Shaping a minibinder against janus-A

The target is sex-regulated protein janus-A from Diptera, or possibly one domain of it: MLKTARTAVQRLVFCRPLFCSGYTTGACKMSDPKLEAVKDVDIEEGIFKYVLIKVYGKQQADGVEPSKLIVRGYADCQWHSDIYERASTSCQGLGLDTECLGGGRIEHNPSAKLIKVYGYSQGYGKADHSESRKVLLKTYSDYTIEISDEGY

The starting binder is a minibinder of 72 residues: QEEVELTEEELAEIIRMIRRSRASRRSYAEFFYDPARRRLVIRNRRSARERRIPISPRQEQLVLEAIAEALQ

A model of the two together, with the target as the first chain:
Amino acid sequence: MLKTARTAVQRLVFCRPLFCSGYTTGACKMSDPKLEAVKDVDIEEGIFKYVLIKVYGKQQADGVEPSKLIVRGYADCQWHSDIYERASTSCQGLGLDTECLGGGRIEHNPSAKLIKVYGYSQGYGKADHSESRKVLLKTYSDYTIEISDEGY
Amino acid sequence: QEEVELTEEELAEIIRMIRRSRASRRSYAEFFYDPARRRLVIRNRRSARERRIPISPRQEQLVLEAIAEALQ
């Protein structure tokens, strides 16, 4: 007389997939040729002030506004603002908007394949030096890049 | 207090940035002064992120003059 029907309620557990660990072609990088033409890194040899810059491309048809981070540092610039304005002016010539994400100092020793990143800008704030290192590694992939956490 | 006064170099750069903000439509930021708290407010033009920088009483007049000049 007694019929027991077990209705199994299956709960689908969404595990987020692990991120891809390597740089590969086929990443979801938006195609913006003017944005892609902006160099990732433009720095000199020696010790100089630097800025971390976000460069915006044109909003894509899917509503996404592509962007990338770039690093700029010039020994002949006394001020972080001079570095940023040089880079911003160049990007504006391509029709690209920018934002300064902070500043600091770079020591660049090519003979030792060493870059040190530290410090801050009072006007722009302290750059996230770990992000600056990621950008620097795109150009200086065989370098040791050190970060100082003493960034007051 | 634990607030560190701006050095002469830091103040000079900030004053320079304020003065140049009038001269360029592509300036980094907008600059406002909060006299009740003695804070220079730097608001990024694009992201609207703010930095609030303490200004000592002896530096305040220079900052106010720079802002007034930039509004001319």

The site on the target has several neighbouring patches. One runs from Trp79 into a helix bearing His80, Ser81, Asp82, Tyr84, Glu85 and Gln92. Another is an acidic strand carrying Asp97 and Glu99, with Tyr56 and Glu65 nearby. A third is the loop from Tyr120 to Gly125. The binder lays its first helix across the Trp79 patch and that loop, while its second and third strands and the turn between them reach from the acidic strand to the same loop.

Every verdict on binding here comes from a predicted interface score, and the structures are likewise computed, not measured. Each design is made from the best one so far, called the reference, and compared with it. Mutations are always in the binder.

What happens when Leu6 goes to Ile, Met17 to Glu and Arg20 to Glu? Computed binding goes down sharply, and the binder cannot be placed with confidence. In the reference, Leu6 rests on the target's Gln122, Met17 covers its Gly123 and Tyr124, and Arg20 pairs with its Glu85. Putting one acid on a nonpolar contact and another opposite a target acid probably costs a good deal. The starting design remains the reference.

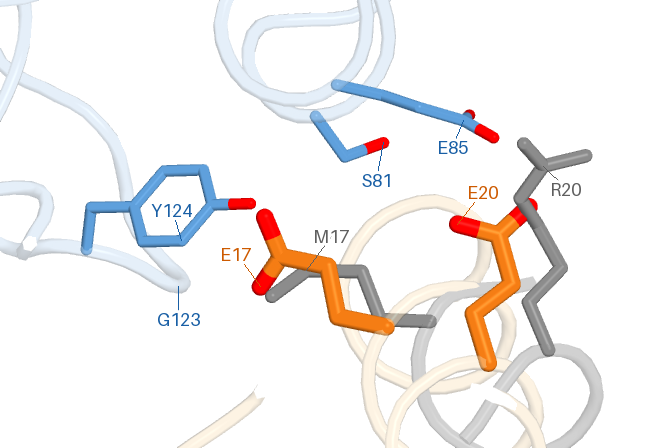
Met17 to Glu and Arg20 to Glu near target Ser81, Glu85, Gly123 and Tyr124, with old side chains gray, new ones orange and target residues blue. The close-ups each come from a single predicted structure, whose polar contacts are dashed; the discussion ignores those that don't recur across predictions.

How does Glu13 to Trp fare alongside Arg51 to Pro? The design is far inferior by the score, with no reliable placement. Glu13 lies against the target's Trp79 and His80 and hydrogen bonds to the backbone of His80 and Ser81, at the start of a helix, where an acid is typically welcome. Arg51 bonds to the backbone of target Gln122. Tryptophan cannot mimic the acid, and proline may distort the binder's third strand.

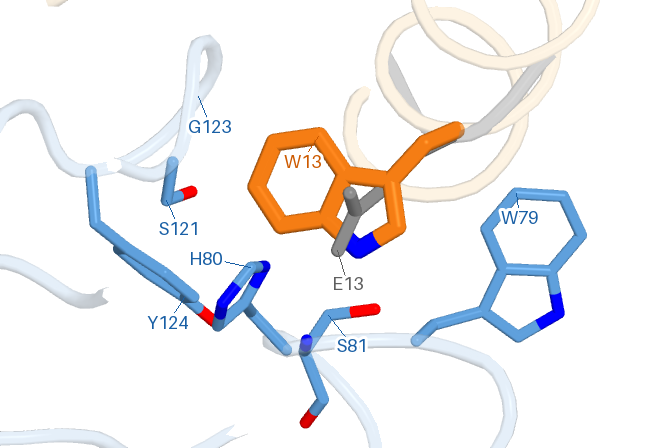
Glu13 to Trp, overlaid on the reference pose, beside target Trp79, His80 and Ser81.

What do Leu6 to Phe, Asn44 to Gln and Arg51 to Met do together? They send computed binding far down and leave the pose uncertain. Leu6 and Arg51 both touch the target's Gln122 in the reference, and Asn44 sits against its Glu99. Without trustworthy new contacts, the loss cannot be assigned to any one mutation.

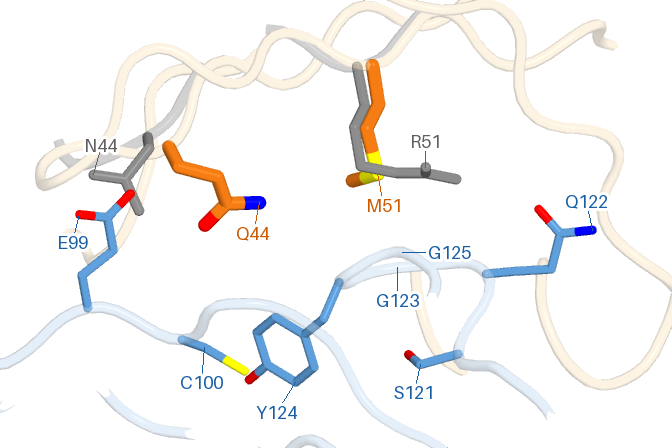
Arg51 to Met and Asn44 to Gln on the reference pose, with target Glu99, Cys100 and Ser121 through Gly125.

And Arg26 to Asn with Arg51 to Trp? This pair is also much inferior by the score, and no dependable complex emerges. Arg26 leans on the target's Gln92, and Arg51 on its Gly125. A rigid indole may fit poorly against that loop, though the loss of positive charge near an acidic site could also matter.

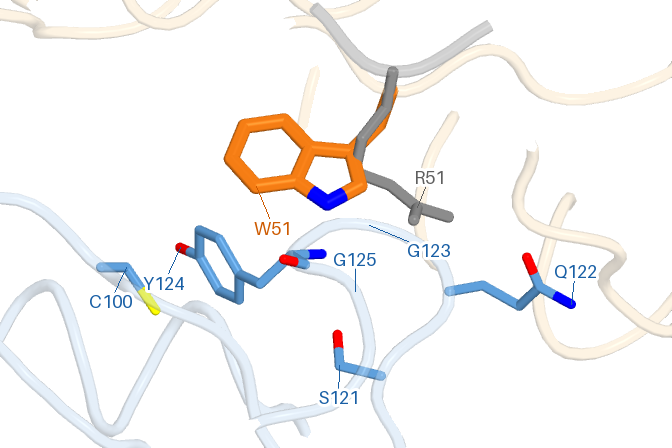
Arg51 to Trp on the reference pose, next to target Gln122, Tyr124 and Gly125.

What follows from Glu13 to Met, Tyr28 to Ile and Arg51 to Gln? Computed binding drops steeply, and the binder's position becomes unclear. Methionine has roughly the reach of glutamate but lacks the oxygens that bond to the target backbone at His80 and Ser81. The design also gives up the ring that Tyr28 sets against target Tyr84 and shortens residue 51, so several losses may add up.

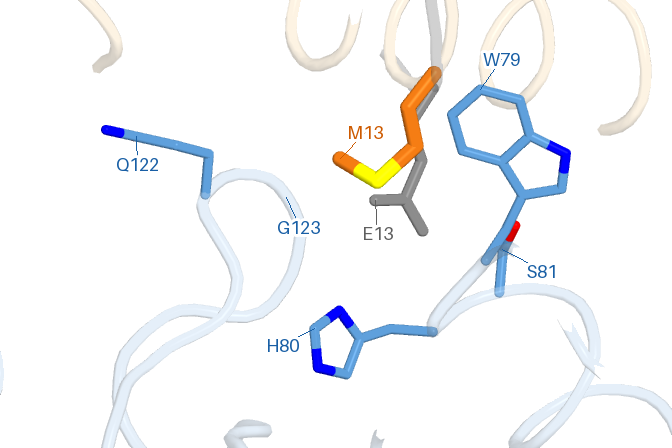
Glu13 to Met on the reference pose, facing target Trp79, His80 and Ser81.

How do Glu13 to Ile and Arg46 to Tyr compare with the reference? They are far inferior by the score and yield no convincing pose. Arg46 lies on the target's Tyr56 and forms salt bridges with its Glu65 and Asp97. Neutral tyrosine cannot supply that charge pairing, and the isoleucine side chain cannot hydrogen bond, so two separate patches probably weaken at once.

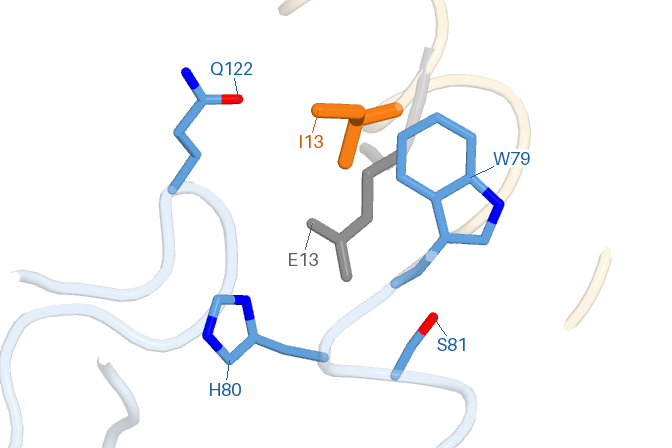
Glu13 to Ile among target Trp79, His80, Ser81 and Gln122.

What is the effect of Ala12 to Leu with Arg20 to Leu? Computed binding is essentially unchanged. Leu12 touches the target's Trp79 as alanine did, and Leu20 rests against its Glu85 where arginine made a salt bridge. That bridge appears dispensable, unless extra packing offsets its loss. With no clear gain, neither mutation is kept.

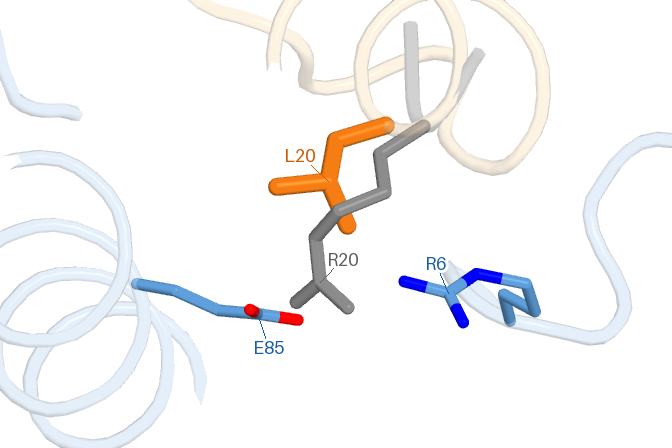
Arg20 to Leu near target Arg6 and Glu85, with the old binder overlaid on the new pose.

What about Glu13 to Leu with Arg46 to Leu? Computed binding goes down by a wide margin, and the complex is no longer predicted reliably. Leucine can replace neither the hydrogen bonds from Glu13 to the target helix nor the salt bridges from Arg46 to target Glu65 and Asp97. At least one of these polar contacts seems more important than that of Arg20.

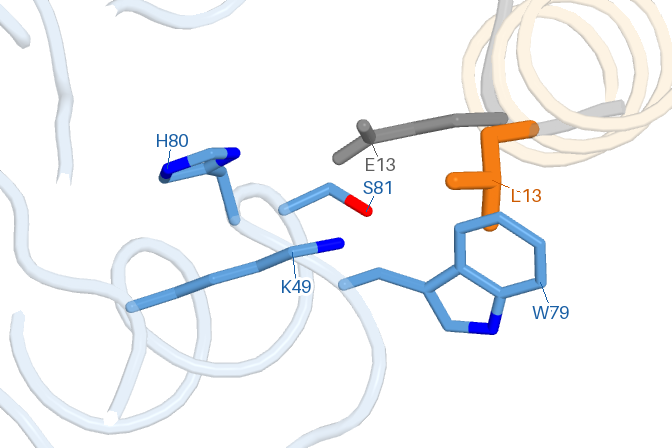
Glu13 to Leu on the reference pose, with target Lys49, Trp79, His80 and Ser81.

Where do Ile14 to Thr, Arg26 to His and Arg46 to Trp lead? The result is far inferior by the score, with no settled pose. Ile14 only grazes the target's Gln122 and Gly123 in the reference, and Arg26 contacts its Gln92. Losing the salt bridges of Arg46 is the likeliest cause, although this design does not isolate it.

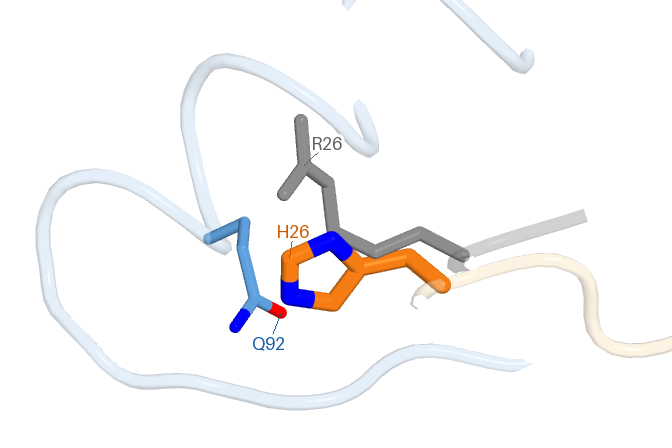
Arg26 to His on the reference pose, beside target Gln92.

How does the binder respond to Ile14 to Lys, Arg20 to Lys and Arg26 to Phe? Its computed binding falls heavily, and its placement is doubtful. Lys20 could in principle still pair with the target's Glu85, so suspicion falls on a new charge at position 14 or a ring beside target Gln92. The old contacts do not settle the matter.

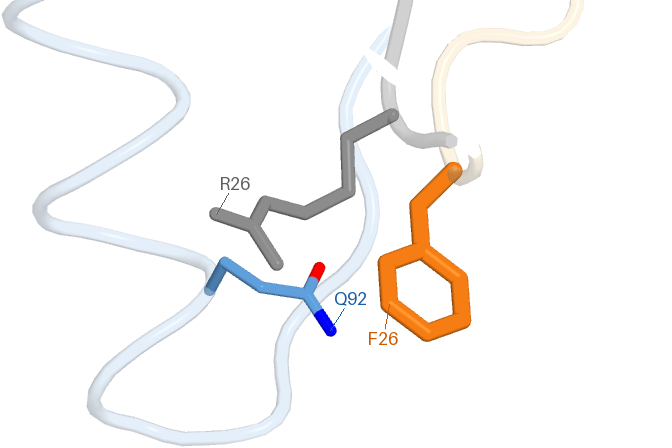
Arg26 to Phe on the reference pose, beside target Gln92.

What comes of Glu13 to Lys, Arg20 to His and Tyr28 to Pro? By the score the design is greatly inferior, and it has no credible pose. Lysine brings a positive charge to the start of the target's His80 helix, where backbone amides favor a negative one. Proline also removes the ring contact with target Tyr84, and histidine is unlikely to keep the salt bridge to target Glu85.

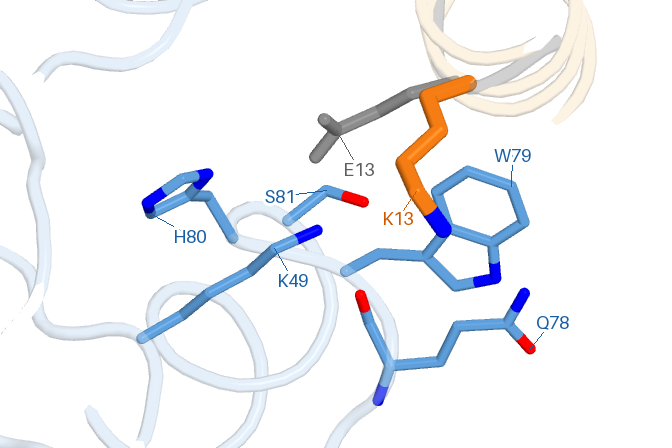
Glu13 to Lys on the reference pose, near target Lys49, Trp79, His80 and Ser81.

What if Glu10 goes to Lys and Arg46 to Leu? Computed binding again goes far down, with the pose unresolved. Glu10 lies against the target's Gln122, and reversing its charge may contribute. Still, the loss matches every other replacement of Arg46, which suggests that target Glu65 and Asp97 need a positive partner.

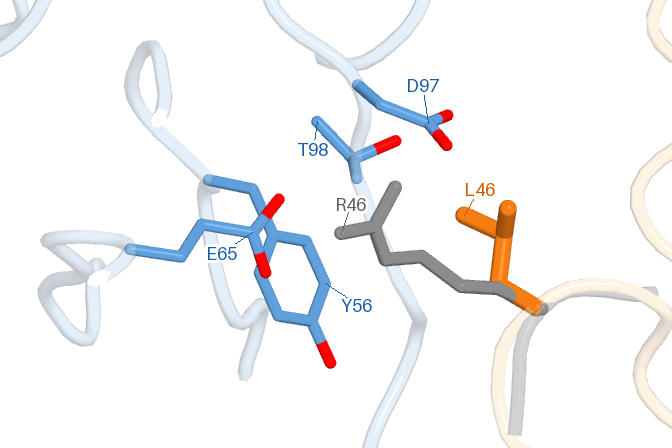
Arg46 to Leu on the reference pose, with target Tyr56, Glu65 and Asp97.

How does Glu13 to Arg combine with Arg20 to Val? The pair is far inferior by the score and cannot be positioned reliably. Position 20 has already accepted a nonpolar residue opposite the target's Glu85, so Arg13 is the stronger suspect. Its side chain donates hydrogen bonds where the target backbone at His80 and Ser81 seems to want an acceptor. The reference is still the starting design.

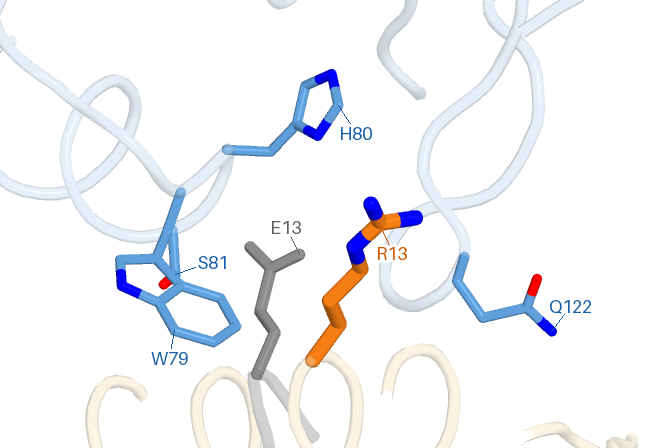
Glu13 to Arg beside target Trp79, His80, Ser81 and Gln122.

What happens with Arg26 to Gln and Asn44 to Phe? Computed binding goes up sharply, and this design becomes the reference. Gln26 has no steady partner where arginine touched the target's Gln92. Phe44 keeps the contact that asparagine made with target Glu99 and also reaches target Tyr124.

The binder shifts, so that Glu10 meets target Tyr152, Glu13 gains a hydrogen bond to target His80, and Ile14 settles on target Gln122. An aromatic ring spanning the target's strand and loop is a plausible source of the gain, but the two mutations arrive together and both are carried forward.

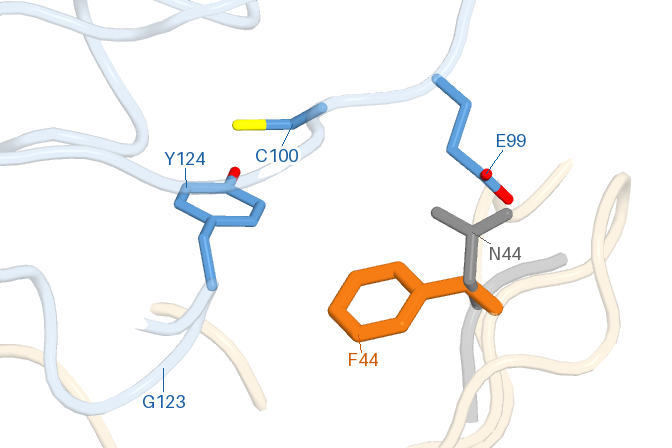
Asn44 to Phe near target Glu99, Cys100, Gly123 and Tyr124, with the old binder overlaid on the new pose.

What do Arg16 to Glu and Ser47 to Asp do to this reference? They make it inferior by the score and are not kept. Glu16 still lies on the target's Trp79 but loses the salt bridge to its Asp82. Ser47 hydrogen bonds to target Glu99 through both backbone and side chain, whereas Asp47 merely brushes target Tyr56, Glu99 and Leu101. Each mutation sets an acid near an acid, so repulsion is a likely cause. The pose moves too: Arg20 picks up target Asp82, but Tyr28 leaves target Tyr84.

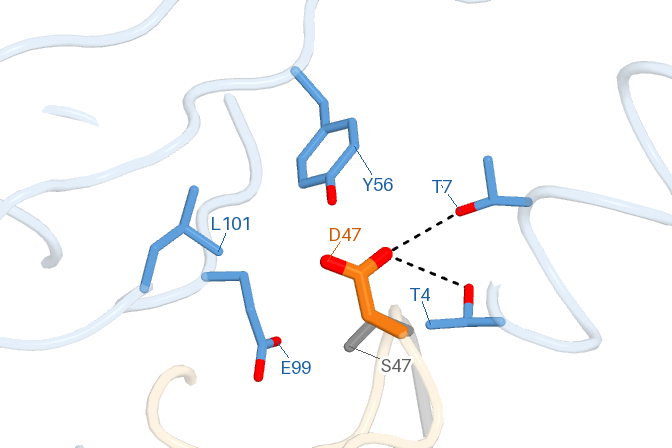
Ser47 to Asp with target Tyr56, Glu99 and Leu101.

How do Glu9 to Leu and Phe44 to Ser turn out? Computed binding goes down a long way, and the reference stands. Glu9 forms a salt bridge with the target's Lys49 and touches its Tyr152, while Leu9 only skims its Trp79. Ser44 hydrogen bonds to target Glu99 but no longer reaches Tyr124. As the binder moves, Glu10 loses target Tyr152 and Glu13 loses its added bond to target His80. This fits a useful role for the ring at 44, though the lost salt bridge could matter as much.

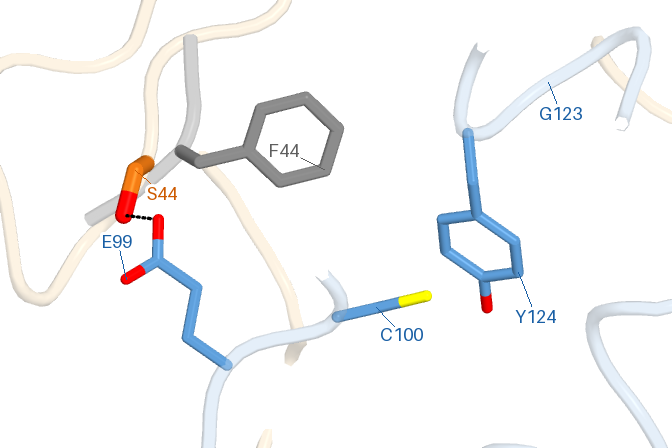
Phe44 to Ser beside target Glu99, Cys100, Gly123 and Tyr124.

What results from Ala12 to Gly, Arg16 to His and Arg51 to Met? The design is superior by the score and becomes the reference. Gly12 all but loses contact with the target's Trp79. His16 lies against target Trp79 and Asp82, replacing the salt bridge to Asp82 with a hydrogen bond. Met51 gives up arginine's hydrogen bonds to target Gln122 but stays against Tyr124 and Gly125.

In the shifted pose, Glu9 gains a salt bridge to target Arg105, Glu13 gains one to target Lys49, and Met17 meets target Ser81. These may explain the gain, which cannot be credited to a single mutation. Met51 also appeared in a far inferior design, alongside Phe6 and Gln44, a reminder that a combination's outcome need not describe each member.

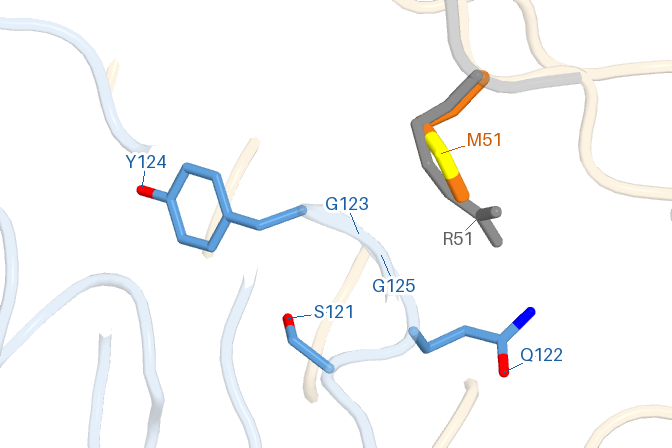
Arg51 to Met along the target loop from Ser121 to Gly125.

This last design is the best overall by the score, carrying Ala12 to Gly, Arg16 to His, Arg26 to Gln, Asn44 to Phe and Arg51 to Met. Its computed binding is far above that of the start, and its interface is predicted with confidence.

Its sequence is: QEEVELTEEELGEIIHMIRRSRASRQSYAEFFYDPARRRLVIRFRRSAREMRIPISPRQEQLVLEAIAEALQ

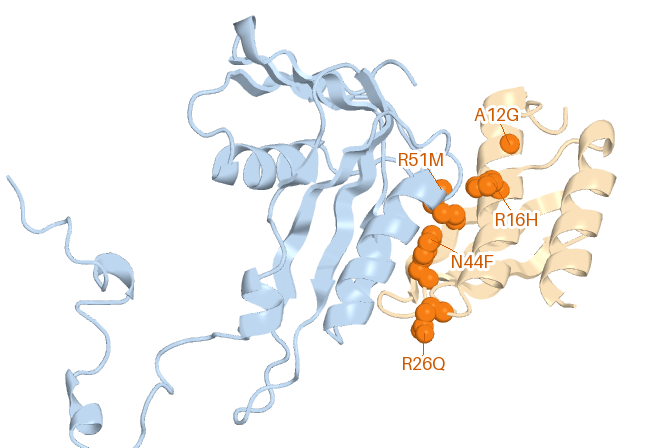
The whole final complex, with the target pale blue, the binder pale orange and the side chains that differ from the start as orange spheres.

Against this target, the predictions favor two charged anchors on the binder: Glu13, facing the start of the target's His80 helix and its Lys49, and Arg46, facing its Glu65 and Asp97. Every design that replaces either is far inferior by the score, although each also carries other mutations. In support, the predictions favor an acid at binder position 9 for target Lys49 and Arg105, a hydrogen bonding residue such as histidine at 16 for target Asp82, and serine at 47 for target Glu99.

Around the target's Tyr124, they favor aromatic and nonpolar side chains, with the binder's Phe44 joined by Met17, Tyr28 and Met51. Binder positions 12, 20, 26 and 51 can change in some combinations. What the predictions advise against is a nonpolar or positive residue at 13, an uncharged one at 46, and new acids at 16, 20 or 47, opposite the target's own Asp82, Glu85 and Glu99.